How can a small protein grip a surface that mixes greasy side chains, charges and exposed backbone? It must cover the nonpolar parts while finding partners for any polar groups it buries. That is the problem posed by our target, a DUF302 domain-containing protein from an Ignavibacteria bacterium. All structures and binding effects here are computed, not measured.

Target: MNYTIQLNKKFDEVLKEIEAVTEKYSFRIQHIHNVSDILKEKGFDIDRYAIIEICNPRFAFAVLSKNKNYGSILPCKLLLYEKEGKLFLSAPNPLEVVEKLEMNDIKEITQQVEQIIKDILLELEK

Starting 86-residue minibinder: GKFSKKKVKEVMKEIKPILEKYAKKLGMPDPMLPRQIEFMDQMLKEHGKAKAEEAVSNLSIFLPPDADEKEFEKMAKEVLKKIKGN

Modelled complex:
């Protein structure tokens, strides 16, 4: 299940803002996959869609120090996409993922990262 | 050891000023300090002293990416001293 908001902004405006906003909340962008552009080059046409990989390196270190296979939940991701002329920003609920995968030893730190990610989304909504 | 709710409040009264002092030195964004305080309160309530080193180390998740590591270490030592002295 994802936390999803609708933005009253243009796609490119969000891309210009998102690096500064994520850094304000202790995340750094690792990579932006412009998925719709990649698919269009291969003949598949979809609404504009980007996957934005964000990393808090101290969270990543803490998670991987508990169990190397917990890397399967890294990096955290934001989904920026257009649908029916509207712009959406979405993130997986990381506490729900951790609970479903029974990663109980990282629940407290994951809860805080989830709140930070929600703060990022709300800041971009302004 | 676990702390009672009263002891957690007492320990947090000692820790909060340290976190506030270092938030300015570390360049912490305004929204991150309340999250950091909430995290410490939760960890002390749940685990008391038992996970003090881990909890204090994990306070780094609230720092900006380029925060001064030596300054964080100073904060961590001060906070740990307050936790372990109770």
């Amino acid at each position: 299940m994802n936390y999803t908001i609708q933005l009253n902004k243009k796609f490119d405006e969000v891309l210009k803002e998102i690096e500064a906003v994520t850094e304000k909340y202790s995340f750094r962008i690792q990579h932006i996959h412009n998925v719709s552009d990649i698919l269009k080059e291969k003949g598949f046409d979809i609404d504009r869609y980007a996957i934005i990989e964000i990393c808090n390196p101290r969270f990543a270190f803490a998670v991987l120090s508990k169990n190397k296979n917990y890397g399967s939940i890294l990096p955290c991701k934001l989904l920026l996409y257009e649908k029916e002329g509207k712009l959406f920003l979405s993130a997986p609920n990381p506490l729900e993922v951790v609970e479903k995968l029974e990663m109980n030893d990282i629940k407290e730190i994951t809860q805080q990262v989830e709140q930070i990610i929600k703060d990022i989304l709300l800041e971009l909504e302004k | 050891g676990k702390f009672s709710k009263k002891k957690v409040k007492e320990v947090m009264k000692e820790i909060k000023p340290i976190l506030e002092k270092y938030a300015k030195k570390l360049g912490m964004p305004d929204p991150m300090l309340p999250r950091q305080i909430e995290f410490m309160d939760q960890m002390l309530k749940e685990h008391g002293k038992a996970k003090a080193e881990e909890a204090v180390s994990n306070l780094s998740i609230f720092l900006p990416p380029d925060a001064d590591e030596k300054e964080f270490e100073k904060m961590a030592k001060e906070v740990l001293k307050k936790i372990k002295g109770n």

Every mutation is made in the binder, on the best design so far, called the parent.

## Design 1: P29S

Problem: Loop residue P29 rests against target K24. Is P29S predicted to bind better, worse or the same?

Solution: Better. Serine keeps that contact and adds a hydrogen bond to the K24 backbone, which proline cannot donate. This probably anchors the loop. P29S is carried forward.

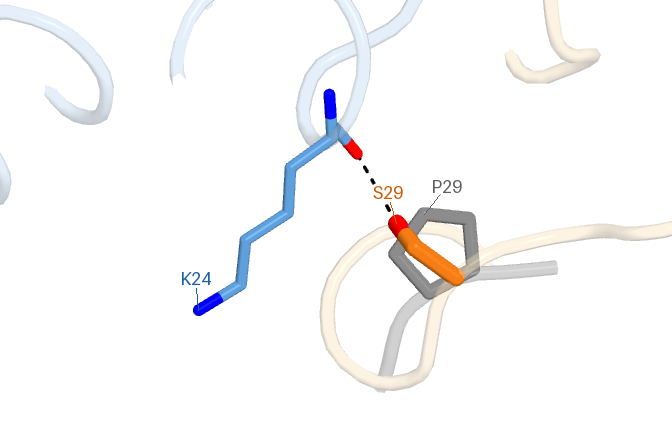
P29S beside target K24, with the old side chain gray, the new one orange and target residues blue. Dashes in these pictures mark polar contacts in a single prediction; the discussion ignores those that don't recur across predictions.

## Design 2: E53M+P65V

Problem: E53, in helix 3, has no steady target contact, while loop residue P65 lies against target S26, F27, R28 and P57. Is E53M+P65V a good or bad idea?

Solution: Good; predicted affinity rises. V65 retains all but S26 and gains a backbone hydrogen bond to target R58, plausibly because valine has the NH that proline lacks. M53 makes no steady contact, and binder E54 loses its salt bridge to target K66. Neither mutation is tested alone, and both join the parent.

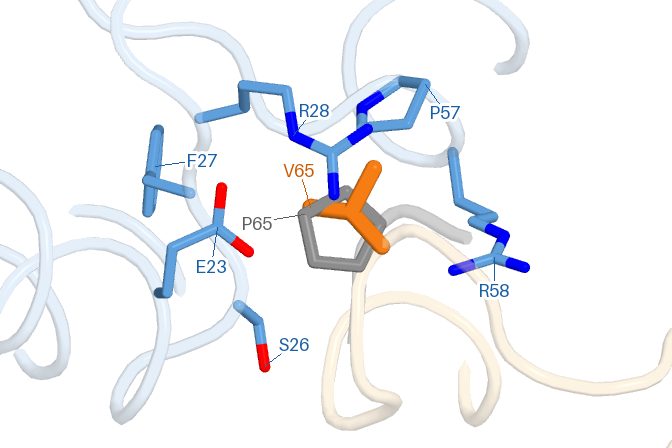
P65V with target S26, F27, R28, P57 and R58.

## Design 3: V11I+S60A

Problem: V11, in helix 1, has no steady target contact; S60, in helix 3, leans on target R58. Is V11I+S60A likely to harm binding?

Solution: No, it is likely neutral. I11 stays out of the interface and A60 still meets R58, suggesting the hydroxyl is dispensable. The parent stays.

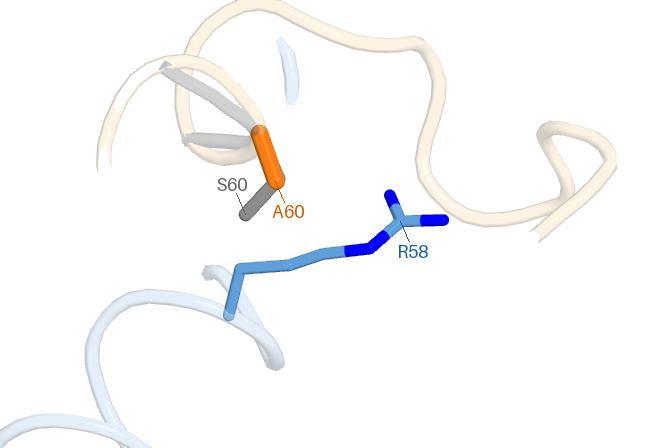
S60A beside target R58.

## Design 4: I61V+L63V

Problem: I61 nestles against target R58, F59 and I109. Its backbone bonds to target N56, and that of neighboring loop residue L63 to target S26. How does I61V+L63V compare with the parent?

Solution: Far worse, by prediction. Both bonds survive, but V61 no longer reaches F59 and the binder shifts. Binder P64 and V65 lose their backbone bonds to R58, and binder Q42 its bond to target Q112. The smaller side chains may fill the site poorly, though either could be responsible.

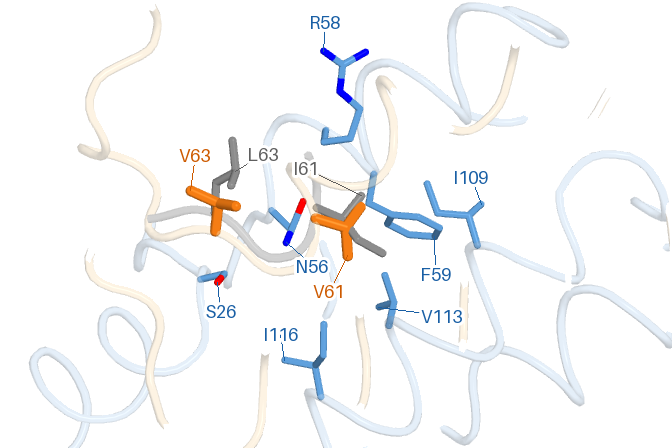
I61V+L63V with target S26, N56, R58, F59 and I109.

## Design 5: S60A

Problem: S60 touches target R58. Is S60A by itself a good or bad idea?

Solution: Neither, really; modelled binding holds steady. Alanine preserves the contact, so a small side chain seems sufficient. Serine remains.

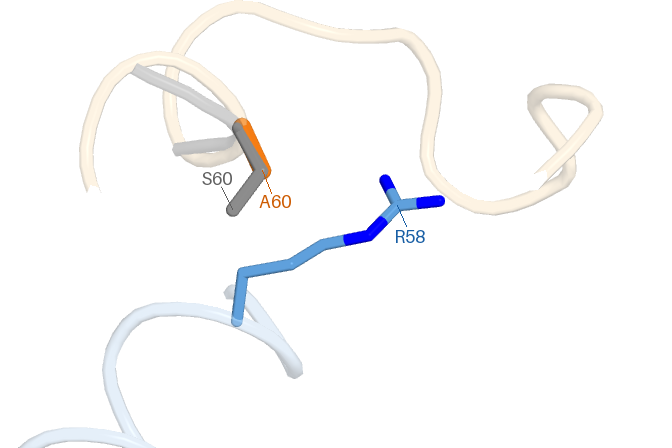
S60A next to target R58.

## Design 6: K81A

Problem: K81, in helix 4, makes no steady contact with the target. Is K81A likely to be harmful?

Solution: Yes, predicted binding weakens. A81 makes none either, so the contacts do not explain this result.

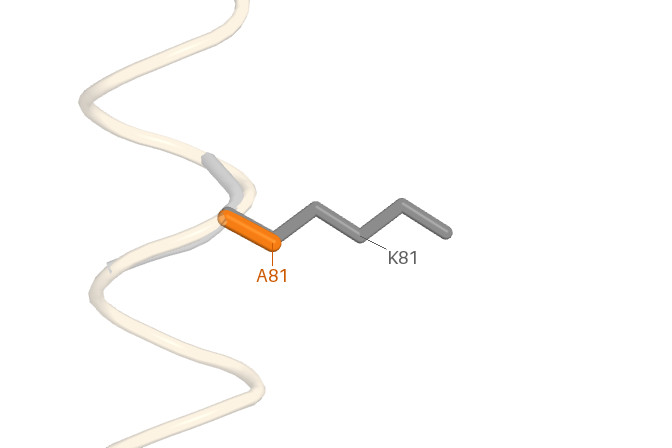
K81A, with no target residue close enough to draw.

## Design 7: E69Q

Problem: E69, in helix 4, forms a salt bridge with target R58. Should we expect E69Q to bind better, worse or the same?

Solution: About the same. Neutral glutamine only grazes R58, so the bridge apparently adds little, as is common for exposed charge pairs. The parent keeps E69.

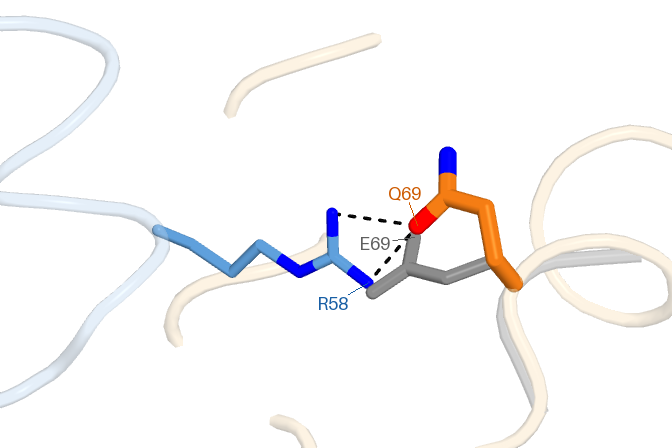
E69Q beside target R58.

## Design 8: F62A

Problem: F62, in helix 3, lies against target Q112 and I116, and its backbone bonds to target S26. Good idea or bad: F62A?

Solution: Bad; predicted binding drops sharply. The variant cannot be placed reliably on the target. The large nonpolar ring is probably an anchor that a methyl group cannot replace.

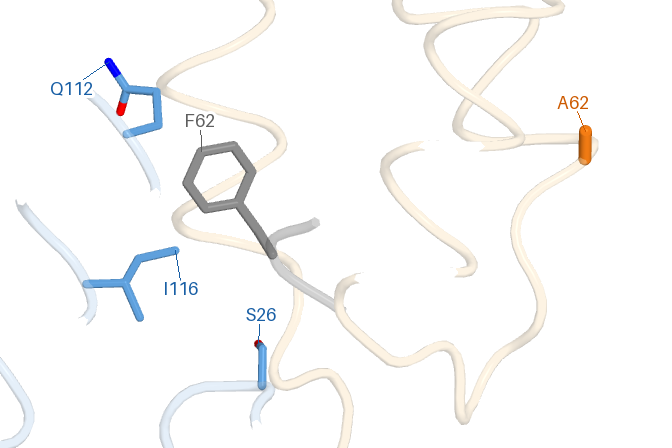
F62A laid onto the parent's pose, with target S26, Q112 and I116.

## Design 9: S29A

Problem: S29 touches target K24 and hydrogen-bonds to its backbone. Is S29A likely to harm binding?

Solution: Yes, the predicted loss is large. Alanine touches target K24 and Y25 but lacks the hydrogen bond. Binder P31 slips off K24, and Q42 and P64 lose their bonds to the target. The hydroxyl seems to help seat the wider interface.

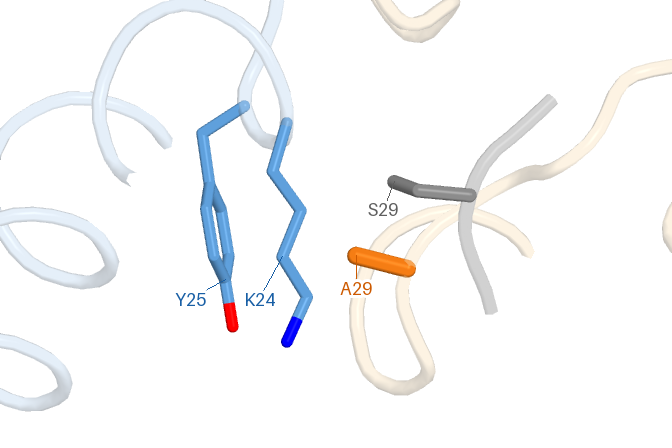
S29A with target K24 and Y25.

## Design 10: E38Q+S60A

Problem: E38, in helix 2, has no steady target partner, and S60 meets target R58. Where does E38Q+S60A stand against the parent?

Solution: About level in predicted binding. Q38 finds no partner and A60 still meets R58, so the charge at 38 seems unimportant. Neither mutation is kept.

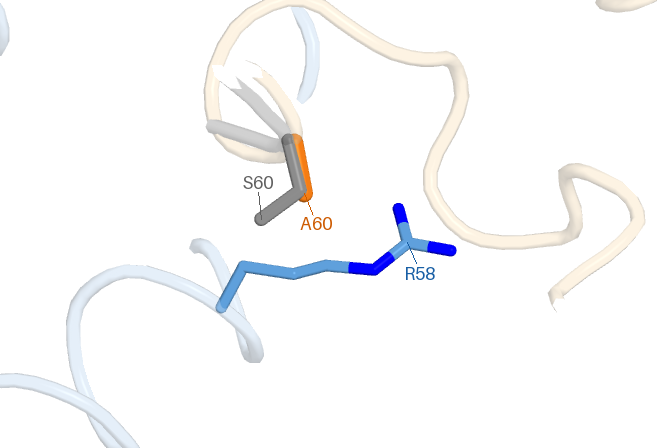
S60A against target R58.

## Design 11: S60E+E69V

Problem: S60 touches target R58, and E69 pairs with its charge. Is S60E+E69V a good or bad idea?

Solution: Bad; modelled affinity falls. E60 forms a salt bridge to R58 while V69 loses contact, and binder P64, V65 and A67 all lose their backbone bonds to R58. Since E69Q is tolerated, those lost bonds are a likelier cause than the missing charge at 69.

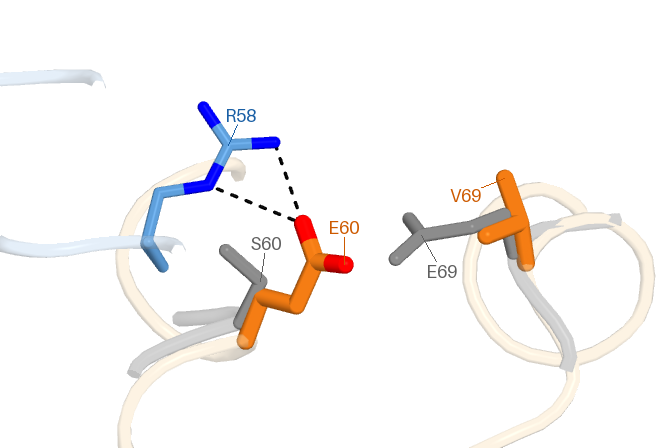
S60E+E69V around target R58.

## Design 12: P31A+R35F

Problem: In helix 2, P31 rests on target K24 and Y25, while R35 touches target Q115 and pairs with target D119. Is P31A+R35F likely to be harmful?

Solution: Yes, severely so in the prediction, which finds no dependable bound arrangement. Phenylalanine cannot form the salt bridge, and alanine lacks proline's rigid ring; either change could matter.

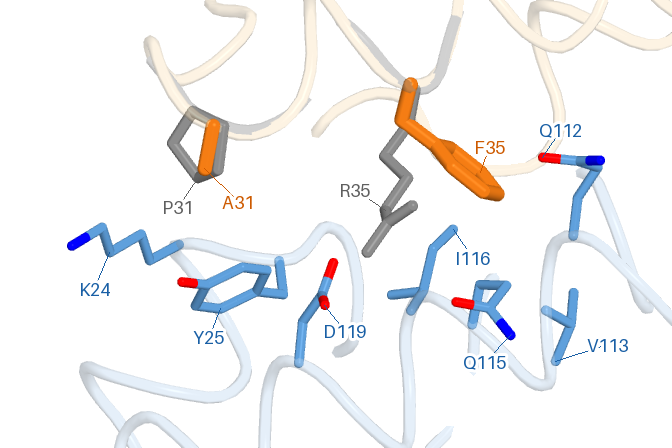
P31A+R35F laid onto the parent's pose, with target K24, Y25, Q115 and D119.

## Design 13: M32Y+D66E

Problem: M32, in helix 2, contacts target Y25 and I116; loop residue D66 pairs with target R28. Is M32Y+D66E predicted to be better, worse or the same?

Solution: Much worse. Y32 keeps both contacts and adds a hydrogen bond to target D119, but binder P31 leaves target K24 and Y25, and E66 loses the salt bridge. The stiff ring may crowd its neighbors, though its effect is not isolated.

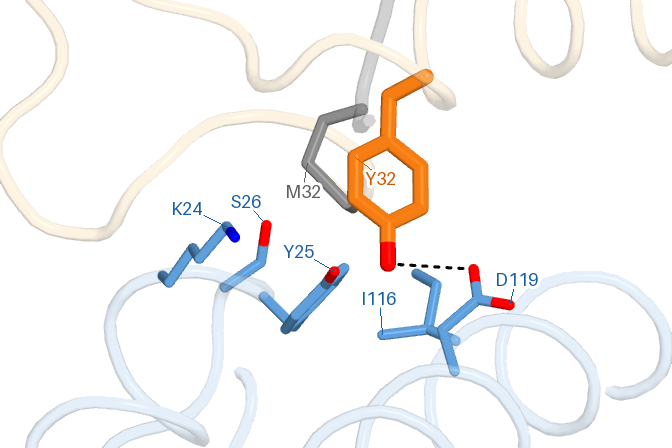
M32Y with target K24, Y25, I116 and D119.

## Design 14: R35H+N58L

Problem: R35 touches target Q115 and pairs with target D119, while binder N58, in helix 3, rests on target I109. Good idea or bad: R35H+N58L?

Solution: Bad; expected binding declines. H35 touches Q115 and target I116 but offers D119 only a hydrogen bond, and L58 merely brushes target A62 and I109. Weaker charge pairing, a looser fit or both may be responsible.

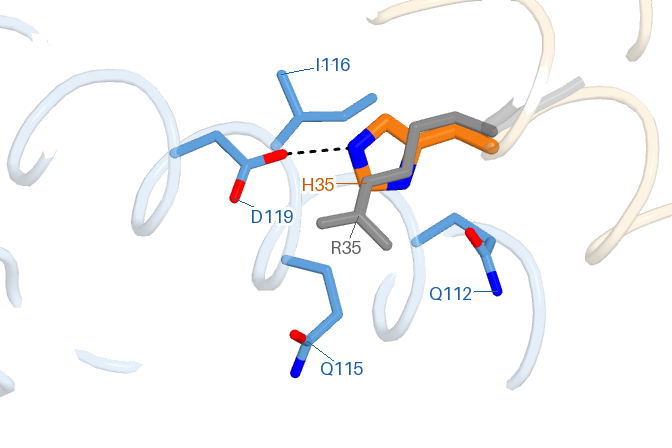
R35H with target Q115, I116 and D119.

## Design 15: S29N+F62M

Problem: S29 bonds to the backbone of target K24, and F62 covers target Q112 and I116. Is S29N+F62M likely to harm binding?

Solution: Yes, predicted binding falls steeply. N29 retains the hydrogen bond, but M62 no longer reaches I116. Given F62A, losing the ring is the natural suspect, although the larger asparagine may contribute.

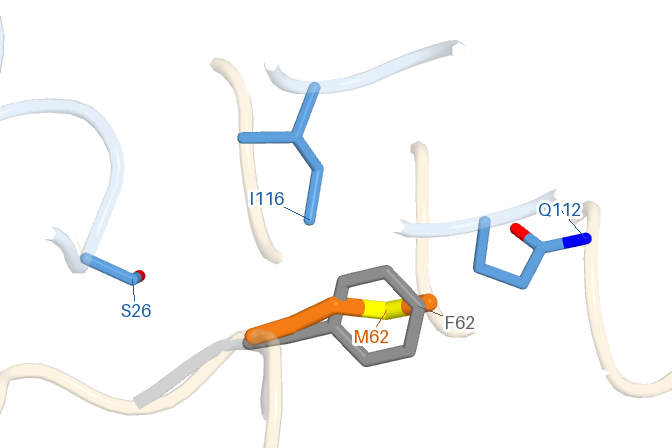
F62M with target S26, Q112 and I116.

## Design 16: V65M+D66R

Problem: V65 lies against target F27, R28 and P57 and bonds through its backbone to target R58; D66 pairs with R28. How does V65M+D66R compare with the parent?

Solution: Worse, by prediction. M65 adds contact with target S26, but it and binder A67 lose their backbone bonds to R58. R66 has no steady partner, perhaps repelled by R28. Either mutation could unsettle the loop.

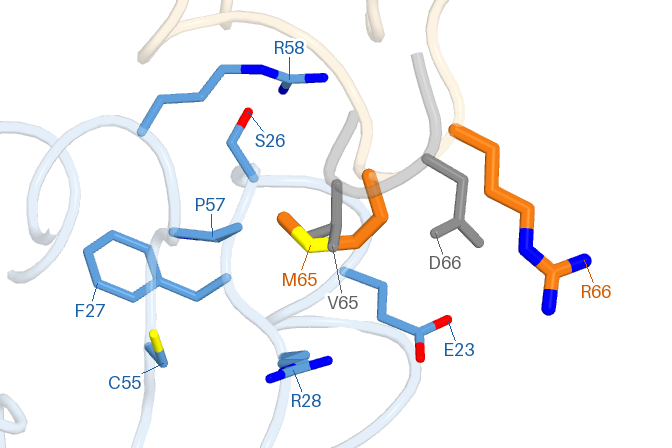
V65M+D66R with target S26, F27, R28, P57 and R58.

## What the target wants

The best design is Design 2, carrying P29S+E53M+P65V. It is predicted to bind far better than the start, with a confidently modelled interface.

Final sequence: GKFSKKKVKEVMKEIKPILEKYAKKLGMSDPMLPRQIEFMDQMLKEHGKAKAMEAVSNLSIFLPVDADEKEFEKMAKEVLKKIKGN

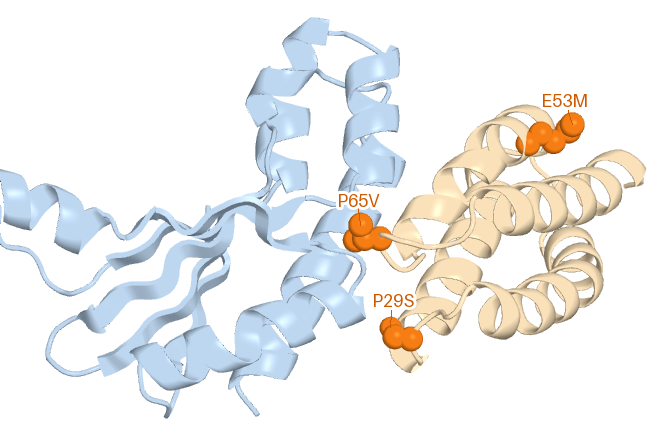
The final complex, with the target pale blue, the binder pale orange and side chains that differ from the start as orange spheres.

The predictions most clearly favor phenylalanine at binder position 62, against target Q112 and I116, and serine at 29, bonding to the target K24 backbone. They also favor a loop from 64 to 67 whose backbone engages target R58, with valine at 65.

Paired mutations give weaker support for keeping the binder's nonpolar P31, M32, I61 and L63, along with R35 opposite target D119 and D66 opposite target R28. Binder position 60 accepts serine or alanine, and the charges at 38 and 69 appear optional.

The predictions argue against shrinking the nonpolar anchors or gaining a contact at the cost of the loop's backbone bonds. They also caution against assuming that a residue outside the interface, such as binder K81, is free to change.